The target was the SseB protein N-terminal domain-containing protein from bacteria, possibly a single domain of a longer chain. Its site combined a largely nonpolar helical surface with an adjoining patch of strands and loops bearing aromatic side chains.

Target sequence: MFEPENSLEALMQAAAKDPGVAPAFYQALLETEIYVLTPEAAMKPGRRRSLKFQEKINIATVEFQGMKWHPAFTSKKRISDYVKEPETCLGAAARNLFEMLPDSNFWLNPLSECQKPLPASEIALLMNGKIFETLKKTR

Starting antibody Fv: VH: EVQLVESGGGLVQPGGSLRLSCAASGFTLFFPAVHWVRQAPGKGLEWVAYIWPFSGQTSYADSVKGRFTISADTSKNTAYLQMNSLRAEDTAVYYCARDIGFDNFPGTFDYWGQGTLVTVSS VL: DIQMTQSPSSLSASVGDRVTITCRASQSTNKFLAWYQQKPGKAPKLLIYSGRRLSSGVPSRFSGSGSGTDFTLTISSLQPEDFATYYCQQHASESLTFGQGTKVEIK

Predicted structure:
């Protein structure tokens, strides 16, 4: 059974049952810290890691339905549920991850009871605010 | 309240073309992917194609690739299936179906139209 | 394509019986599997999605189980209105495929 770890997960679960919650979920998502996997980002002892993104950090992808997706997680518990071995991760507000990885697909909590695909085109509408205009029309 | 209404079916000769329409109401044809699923008389269900209207992302069954084109016009809240080079085995009732949406990948059909019959015969 | 094989092709059962239909995929579908009910002359109706999630308005006597390649639809106590053909369908690949169907006749 899926038990929310935070308010974003609670909104995500609620939005899956009630489309009227989707705007609140999207607003919260942009400002909420989510995690992506960085399997080759070992840290040297005693050093803080730079977040200079493209040239230094490989962010994991998986292939599904003929597309590449970045697994992303709404809490560290969801990482533990997904990976077999401990993995390093990068946490940032989702807005920042979407800016760092433009035109990329994300998959929140892959294979879990409370998952959400985020295709790049949906993210673009989220980032420019047009998704909220579209959601008003369904009402 | 959610409705999907197919139209454009009929009798057509082999090698001919038809364009099916799927008019949606009760929801905005933007987020939910829209599918075409067909059923030959007395046979099972066969998925044909889908489109995600917000992205234009499409996928096709191997049996129709290169012959059928799915599209959507969000301003008219309508999806289309252009069927070219029709064959006898394309004879079926064609259903338009809506994806369940928000928290899933395409491929789960929560609302279906009543279907439109396409008959490909000399 | 992922091939979906349903078993049995047909069955007869009495009202109140527990009915089990299986679906086997040629490759793993993880949890990306749905079940549909179709009555004669009607469009299909979604029963179960994501392997085990009950669609809105579907009676709780319907349940789905399994993951990967082997999935099961169970009707815990068959009712007269459950006479129909049942289809499994995967959406784990670019092409979506249905099982061949299982006809349930009430005796």

Residues are numbered sequentially along each chain, not by an antibody convention. All structures and outcomes were computed rather than measured, so every statement about binding is a prediction. Each mutant was built on and compared with the best design so far, called the reference.

The first mutant carried heavy-chain T28->N/F31->Y in CDR-H1, where T28 had rested against target T138 and F31 against I131 and L135. The calculation rated it about level with the reference, which stayed. N28 kept the T138 contact, while Y31 hydrogen-bonded to target K116 and lay against E122. Heavy-chain F102 lost its backbone bond to K116 and its contact with Y26, so gains and losses may have cancelled.

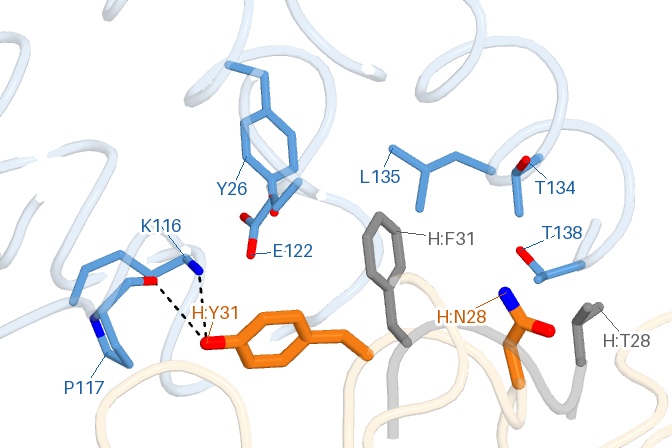
Heavy-chain F31->Y/T28->N near target K116, E122, L135 and T138, with old side chains gray, new ones orange and target residues blue. In every panel, a dashed line is a polar contact in that particular model; the discussion ignores those that don't recur across predictions.

Heavy-chain F102->I/D103->K in CDR-H3 came with light-chain A92->G. F102 had nestled among target A15, A16, F25, Y26 and K116, D103 had touched A16, and A92 had only grazed F64 and Q65. This mutant was strongly disfavored by the calculation. It could not be placed reliably on the target, leaving no contacts to interpret. Losing a well-surrounded ring was a plausible cause, but so were the charge reversal and the flexible glycine.

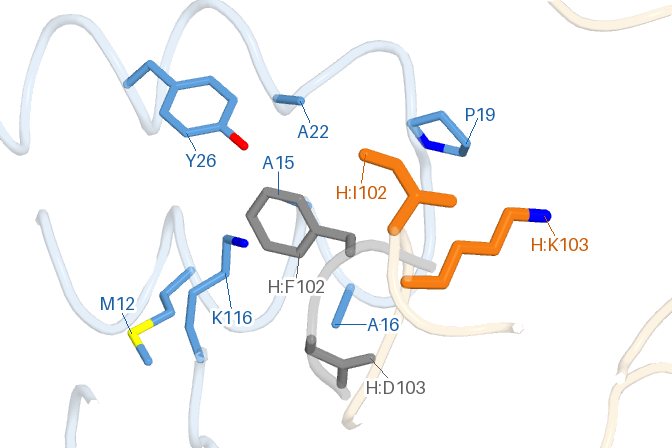
Heavy-chain F102->I/D103->K laid onto the earlier design's pose, near target A15, A16, Y26 and K116.

Heavy-chain F54->L changed a CDR-H2 ring that had leaned on target E122. The edit was predicted to strengthen binding, and the mutant became the reference. L54 retained E122 and added a backbone hydrogen bond to S121. The smaller side chain may have let the loop settle closer to that helix.

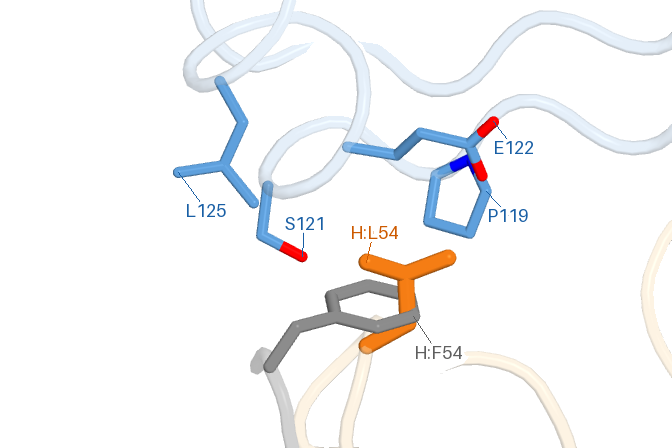
Heavy-chain F54->L beside target P119, S121, E122 and L125.

Heavy-chain W52->Y/F102->M altered two aromatics: W52, then touching target W69, P117 and P119, and F102, in its pocket by F25 and Y26. The pair was far inferior by the score. Y52 merely brushed K116 and E122, M102 held no lasting contact, and heavy-chain P106 lost its backbone bond to Q65. Both positions seemed to need broad nonpolar surfaces, though neither edit could be blamed alone.

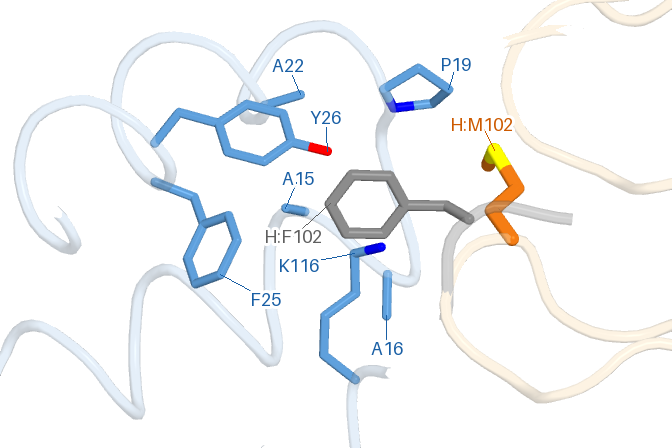
Heavy-chain F102->M near target A15, A16, F25, Y26 and K116.

Heavy-chain F102->W was paired with light-chain H91->M. F102 had occupied the same pocket, its backbone bonded to target K116, and the backbone of H91 had bonded to Q65. The calculation favored this mutant, and both edits were carried forward. W102 kept the old contacts, reached A22 and hydrogen-bonded to Y26, while M91 preserved the Q65 bond. Tryptophan's larger ring and its NH donor offered the likelier explanation, but the edits were not separated.

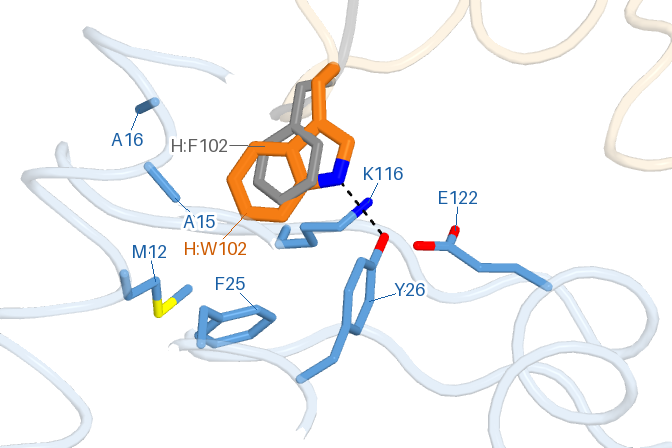
Heavy-chain F102->W among target A15, A16, F25, Y26 and K116.

In heavy-chain F31->D/N104->P, the old phenylalanine had covered target I131 and L135, whereas the CDR-H3 asparagine had scarcely reached P117. Predicted binding weakened sharply. Neither new residue kept a stable contact, and heavy-chain W102 lost its backbone bond to K116. A charged aspartate probably suited the nonpolar patch poorly, and proline may have distorted the loop.

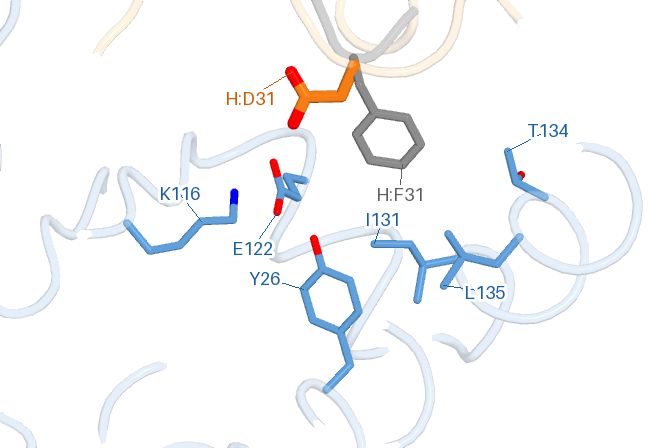
Heavy-chain F31->D near target E122, I131, T134 and L135.

Heavy-chain F30->I replaced a ring that had lain against target L125 and T134. The score was essentially unchanged, and the reference stood. I30 touched T134 and T138. Heavy-chain F31 gained P19 and A22 and L54 gained I131, but other contacts disappeared, including the bond from light-chain K31 to the L111 backbone. The interface appeared to shift without a net benefit.

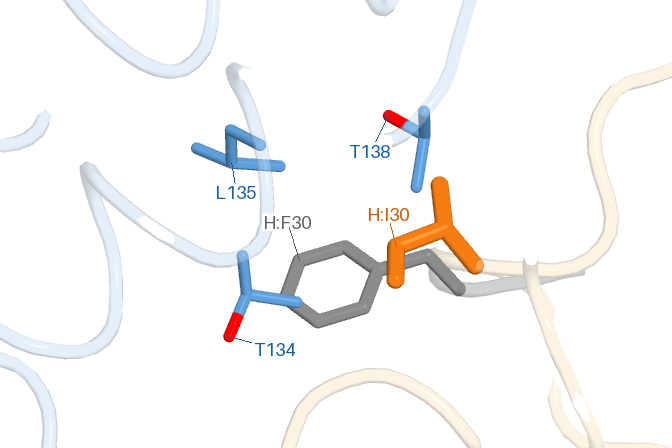
Heavy-chain F30->I near target T134, L135 and T138, with the old binder laid onto the new pose.

Heavy-chain P106->V changed a CDR-H3 residue whose backbone had hydrogen-bonded to target Q65. The mutant was inferior by the score. V106 kept that bond, and the only loss was heavy-chain W52's contact with P117. The contacts explained little; proline's rigidity may have helped shape the loop.

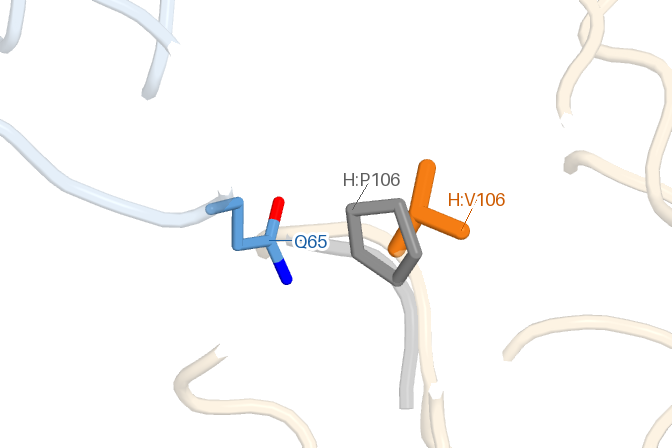
Heavy-chain P106->V beside target Q65.

Heavy-chain F30->I/F31->M/S55->I spanned two loops. F30 had touched target L125 and T134, F31 had touched I131 and L135, and S55 had met P119. The combination was superior by the score and became the reference. I30 moved to K137 and T138, M31 bridged P19, A22 and L135, and I55 spread across P119, E122 and L125. Heavy-chain L54 left E122 for I131 and L135, and N104 gained a hydrogen bond to Q115. Since F30->I alone had been neutral, the gain probably needed one or both of the other edits, with flexible methionine and bulkier isoleucine fitting the nonpolar helical surface.

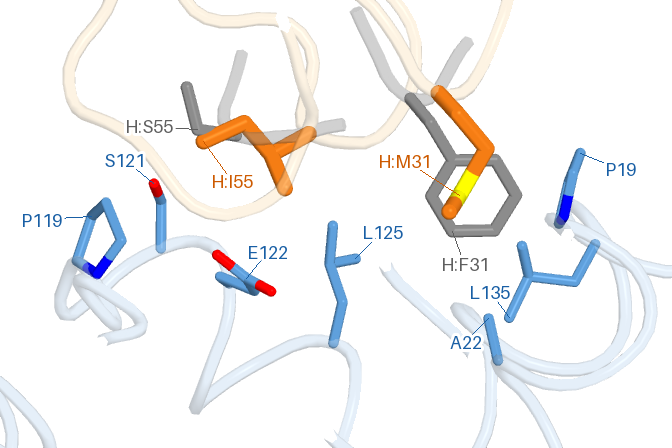
Heavy-chain F31->M/S55->I near target P19, A22, P119, L125 and L135, with the old binder laid onto the new pose.

Heavy-chain N104->P was then made alone, at a residue now bonded to target Q115. The calculation disfavored it heavily. P104 made no persistent contact, and heavy-chain W102 lost its packing on Y26 and its bonds to Y26 and K116. The K116 bond had also vanished in the earlier mutant containing P104. Proline lacks a backbone NH and restricts the chain, so it probably disturbed how the loop presented the tryptophan.

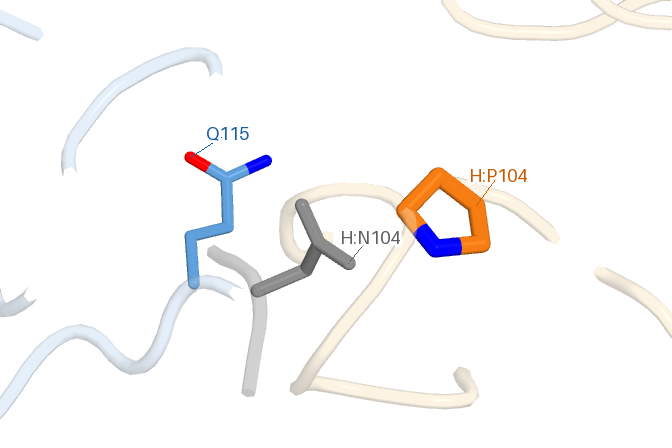
Heavy-chain N104->P near target Q115, with the old binder laid onto the new pose.

Heavy-chain L54->I/P106->A accompanied light-chain E94->D. L54 had rested on target I131 and L135, P106 had by then only skimmed Q65, and E94 had lain against Q65. The mutant was predicted to bind much more weakly. No trustworthy pose emerged, so the cause stayed open. Altered branching, a looser loop and a shorter acidic side chain could each have contributed.

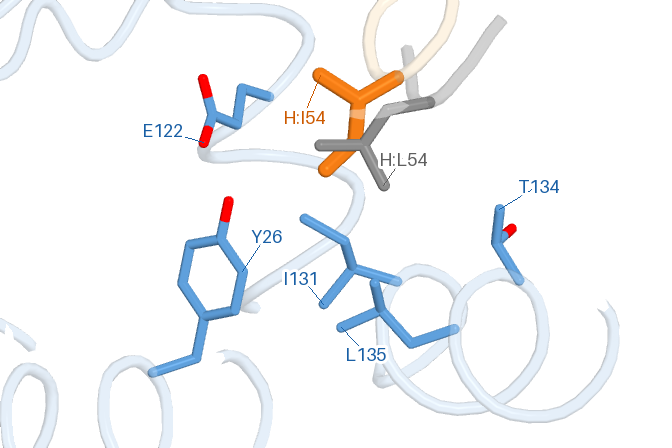
Heavy-chain L54->I near target Y26, I131, T134 and L135.

Heavy-chain T28->F put a ring where threonine had met target T138. It made no clear difference to the score and was not kept. F28 added a contact with R139, while heavy-chain M31 lost A22. Extra surface at the target's probably exposed C-terminus seemed to be worth little.

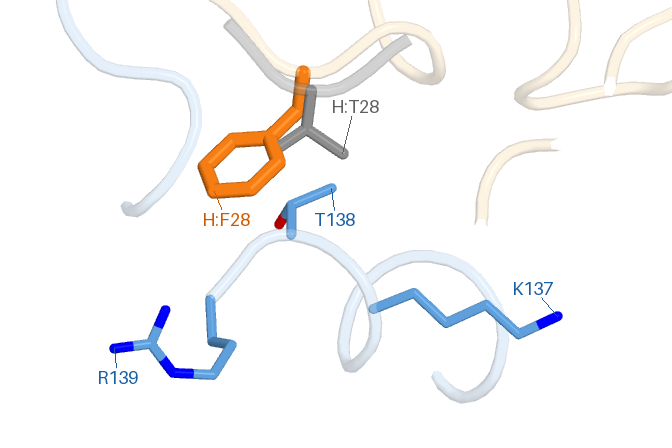
Heavy-chain T28->F beside target K137, T138 and R139.

Heavy-chain L54->V was combined with light-chain A92->W. L54 had spanned target I131 and L135, and A92 had sat just within reach of F64 and Q65. By the score, the result was far inferior. W92 gained packing on F64 and a backbone-to-backbone bond with Q65, but V54 reached only I131. Heavy-chain I30 lost K137, and M31 lost P19 and A22. Valine may have been too short, or tryptophan may have pushed the antibody away from the helices.

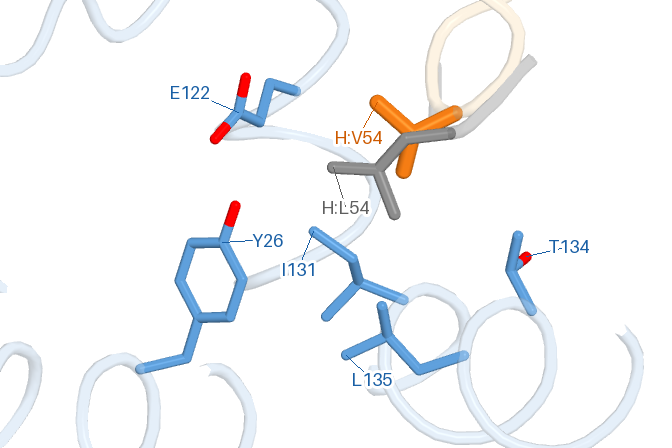
Heavy-chain L54->V near target Y26, I131, T134 and L135.

Heavy-chain F105->L came with light-chain N30->Y. F105 had sat among target F64, Q65, W69, W107 and P117, while N30 had hardly met L111. The pair was predicted to weaken binding. L105 kept all those partners except Q65, and Y30 found no steady one. Although heavy-chain P106 regained its Q65 bond and light-chain A92 packed on F64, leucine may have filled this aromatic pocket less well. A cost from the tyrosine could not be excluded.

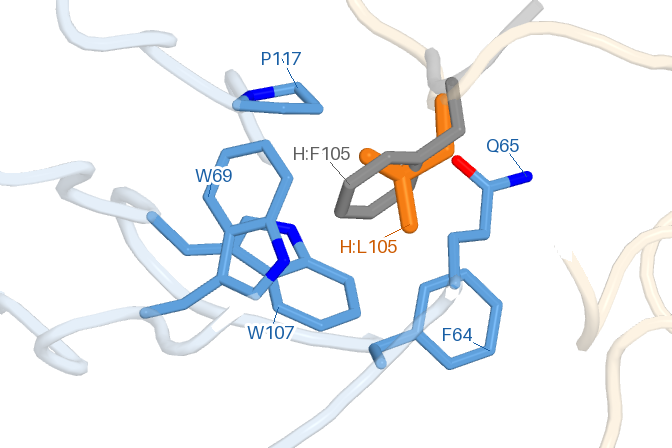
Heavy-chain F105->L among target F64, Q65, W69, W107 and P117.

The best design overall carried heavy-chain F30->I/F31->M/F54->L/S55->I/F102->W and light-chain H91->M. It was far superior to the start by the score, and its interface was modelled with confidence.

Final antibody Fv: VH: EVQLVESGGGLVQPGGSLRLSCAASGFTLIMPAVHWVRQAPGKGLEWVAYIWPLIGQTSYADSVKGRFTISADTSKNTAYLQMNSLRAEDTAVYYCARDIGWDNFPGTFDYWGQGTLVTVSS VL: DIQMTQSPSSLSASVGDRVTITCRASQSTNKFLAWYQQKPGKAPKLLIYSGRRLSSGVPSRFSGSGSGTDFTLTISSLQPEDFATYYCQQMASESLTFGQGTKVEIK

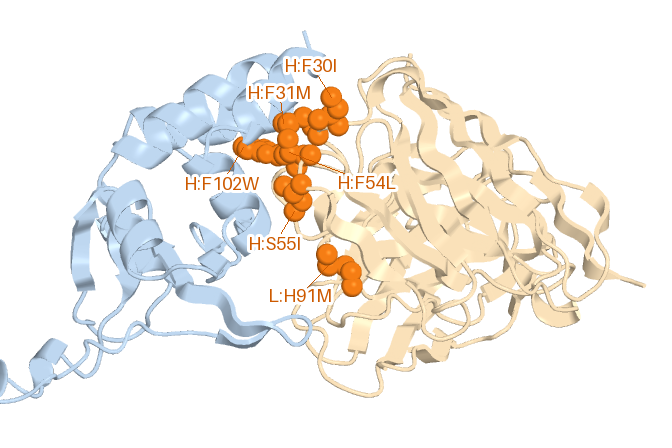
The whole final complex, with the target pale blue, the binder pale orange and side chains that differ from the start as orange spheres.

For this target, the predictions favored two aromatic anchors in heavy-chain CDR-H3: tryptophan at 102, against target A15, A16, F25, Y26 and K116, and phenylalanine at 105, against F64, W69, W107 and P117. Asparagine at 104 and proline at 106 appeared to support that loop. On the helical side, the predictions favored nonpolar heavy-chain M31, L54 and I55 covering target P19, A22, L125, I131 and L135, with heavy-chain W52 on P119. Heavy-chain positions 28 and 30 were more tolerant. Light-chain K31, F32, M91 and E94 stayed in contact around target L111, F64, W107 and Q65, though none was tested alone.

The predictions argued most directly against proline at heavy-chain 104 and, less strongly, valine at 106. Non-aromatic residues at heavy-chain 102 or 105, tyrosine at 52, aspartate at 31, isoleucine or valine at 54 and tryptophan at light-chain 92 also appeared in disfavored mutants, but always alongside other edits, so those cautions were less certain.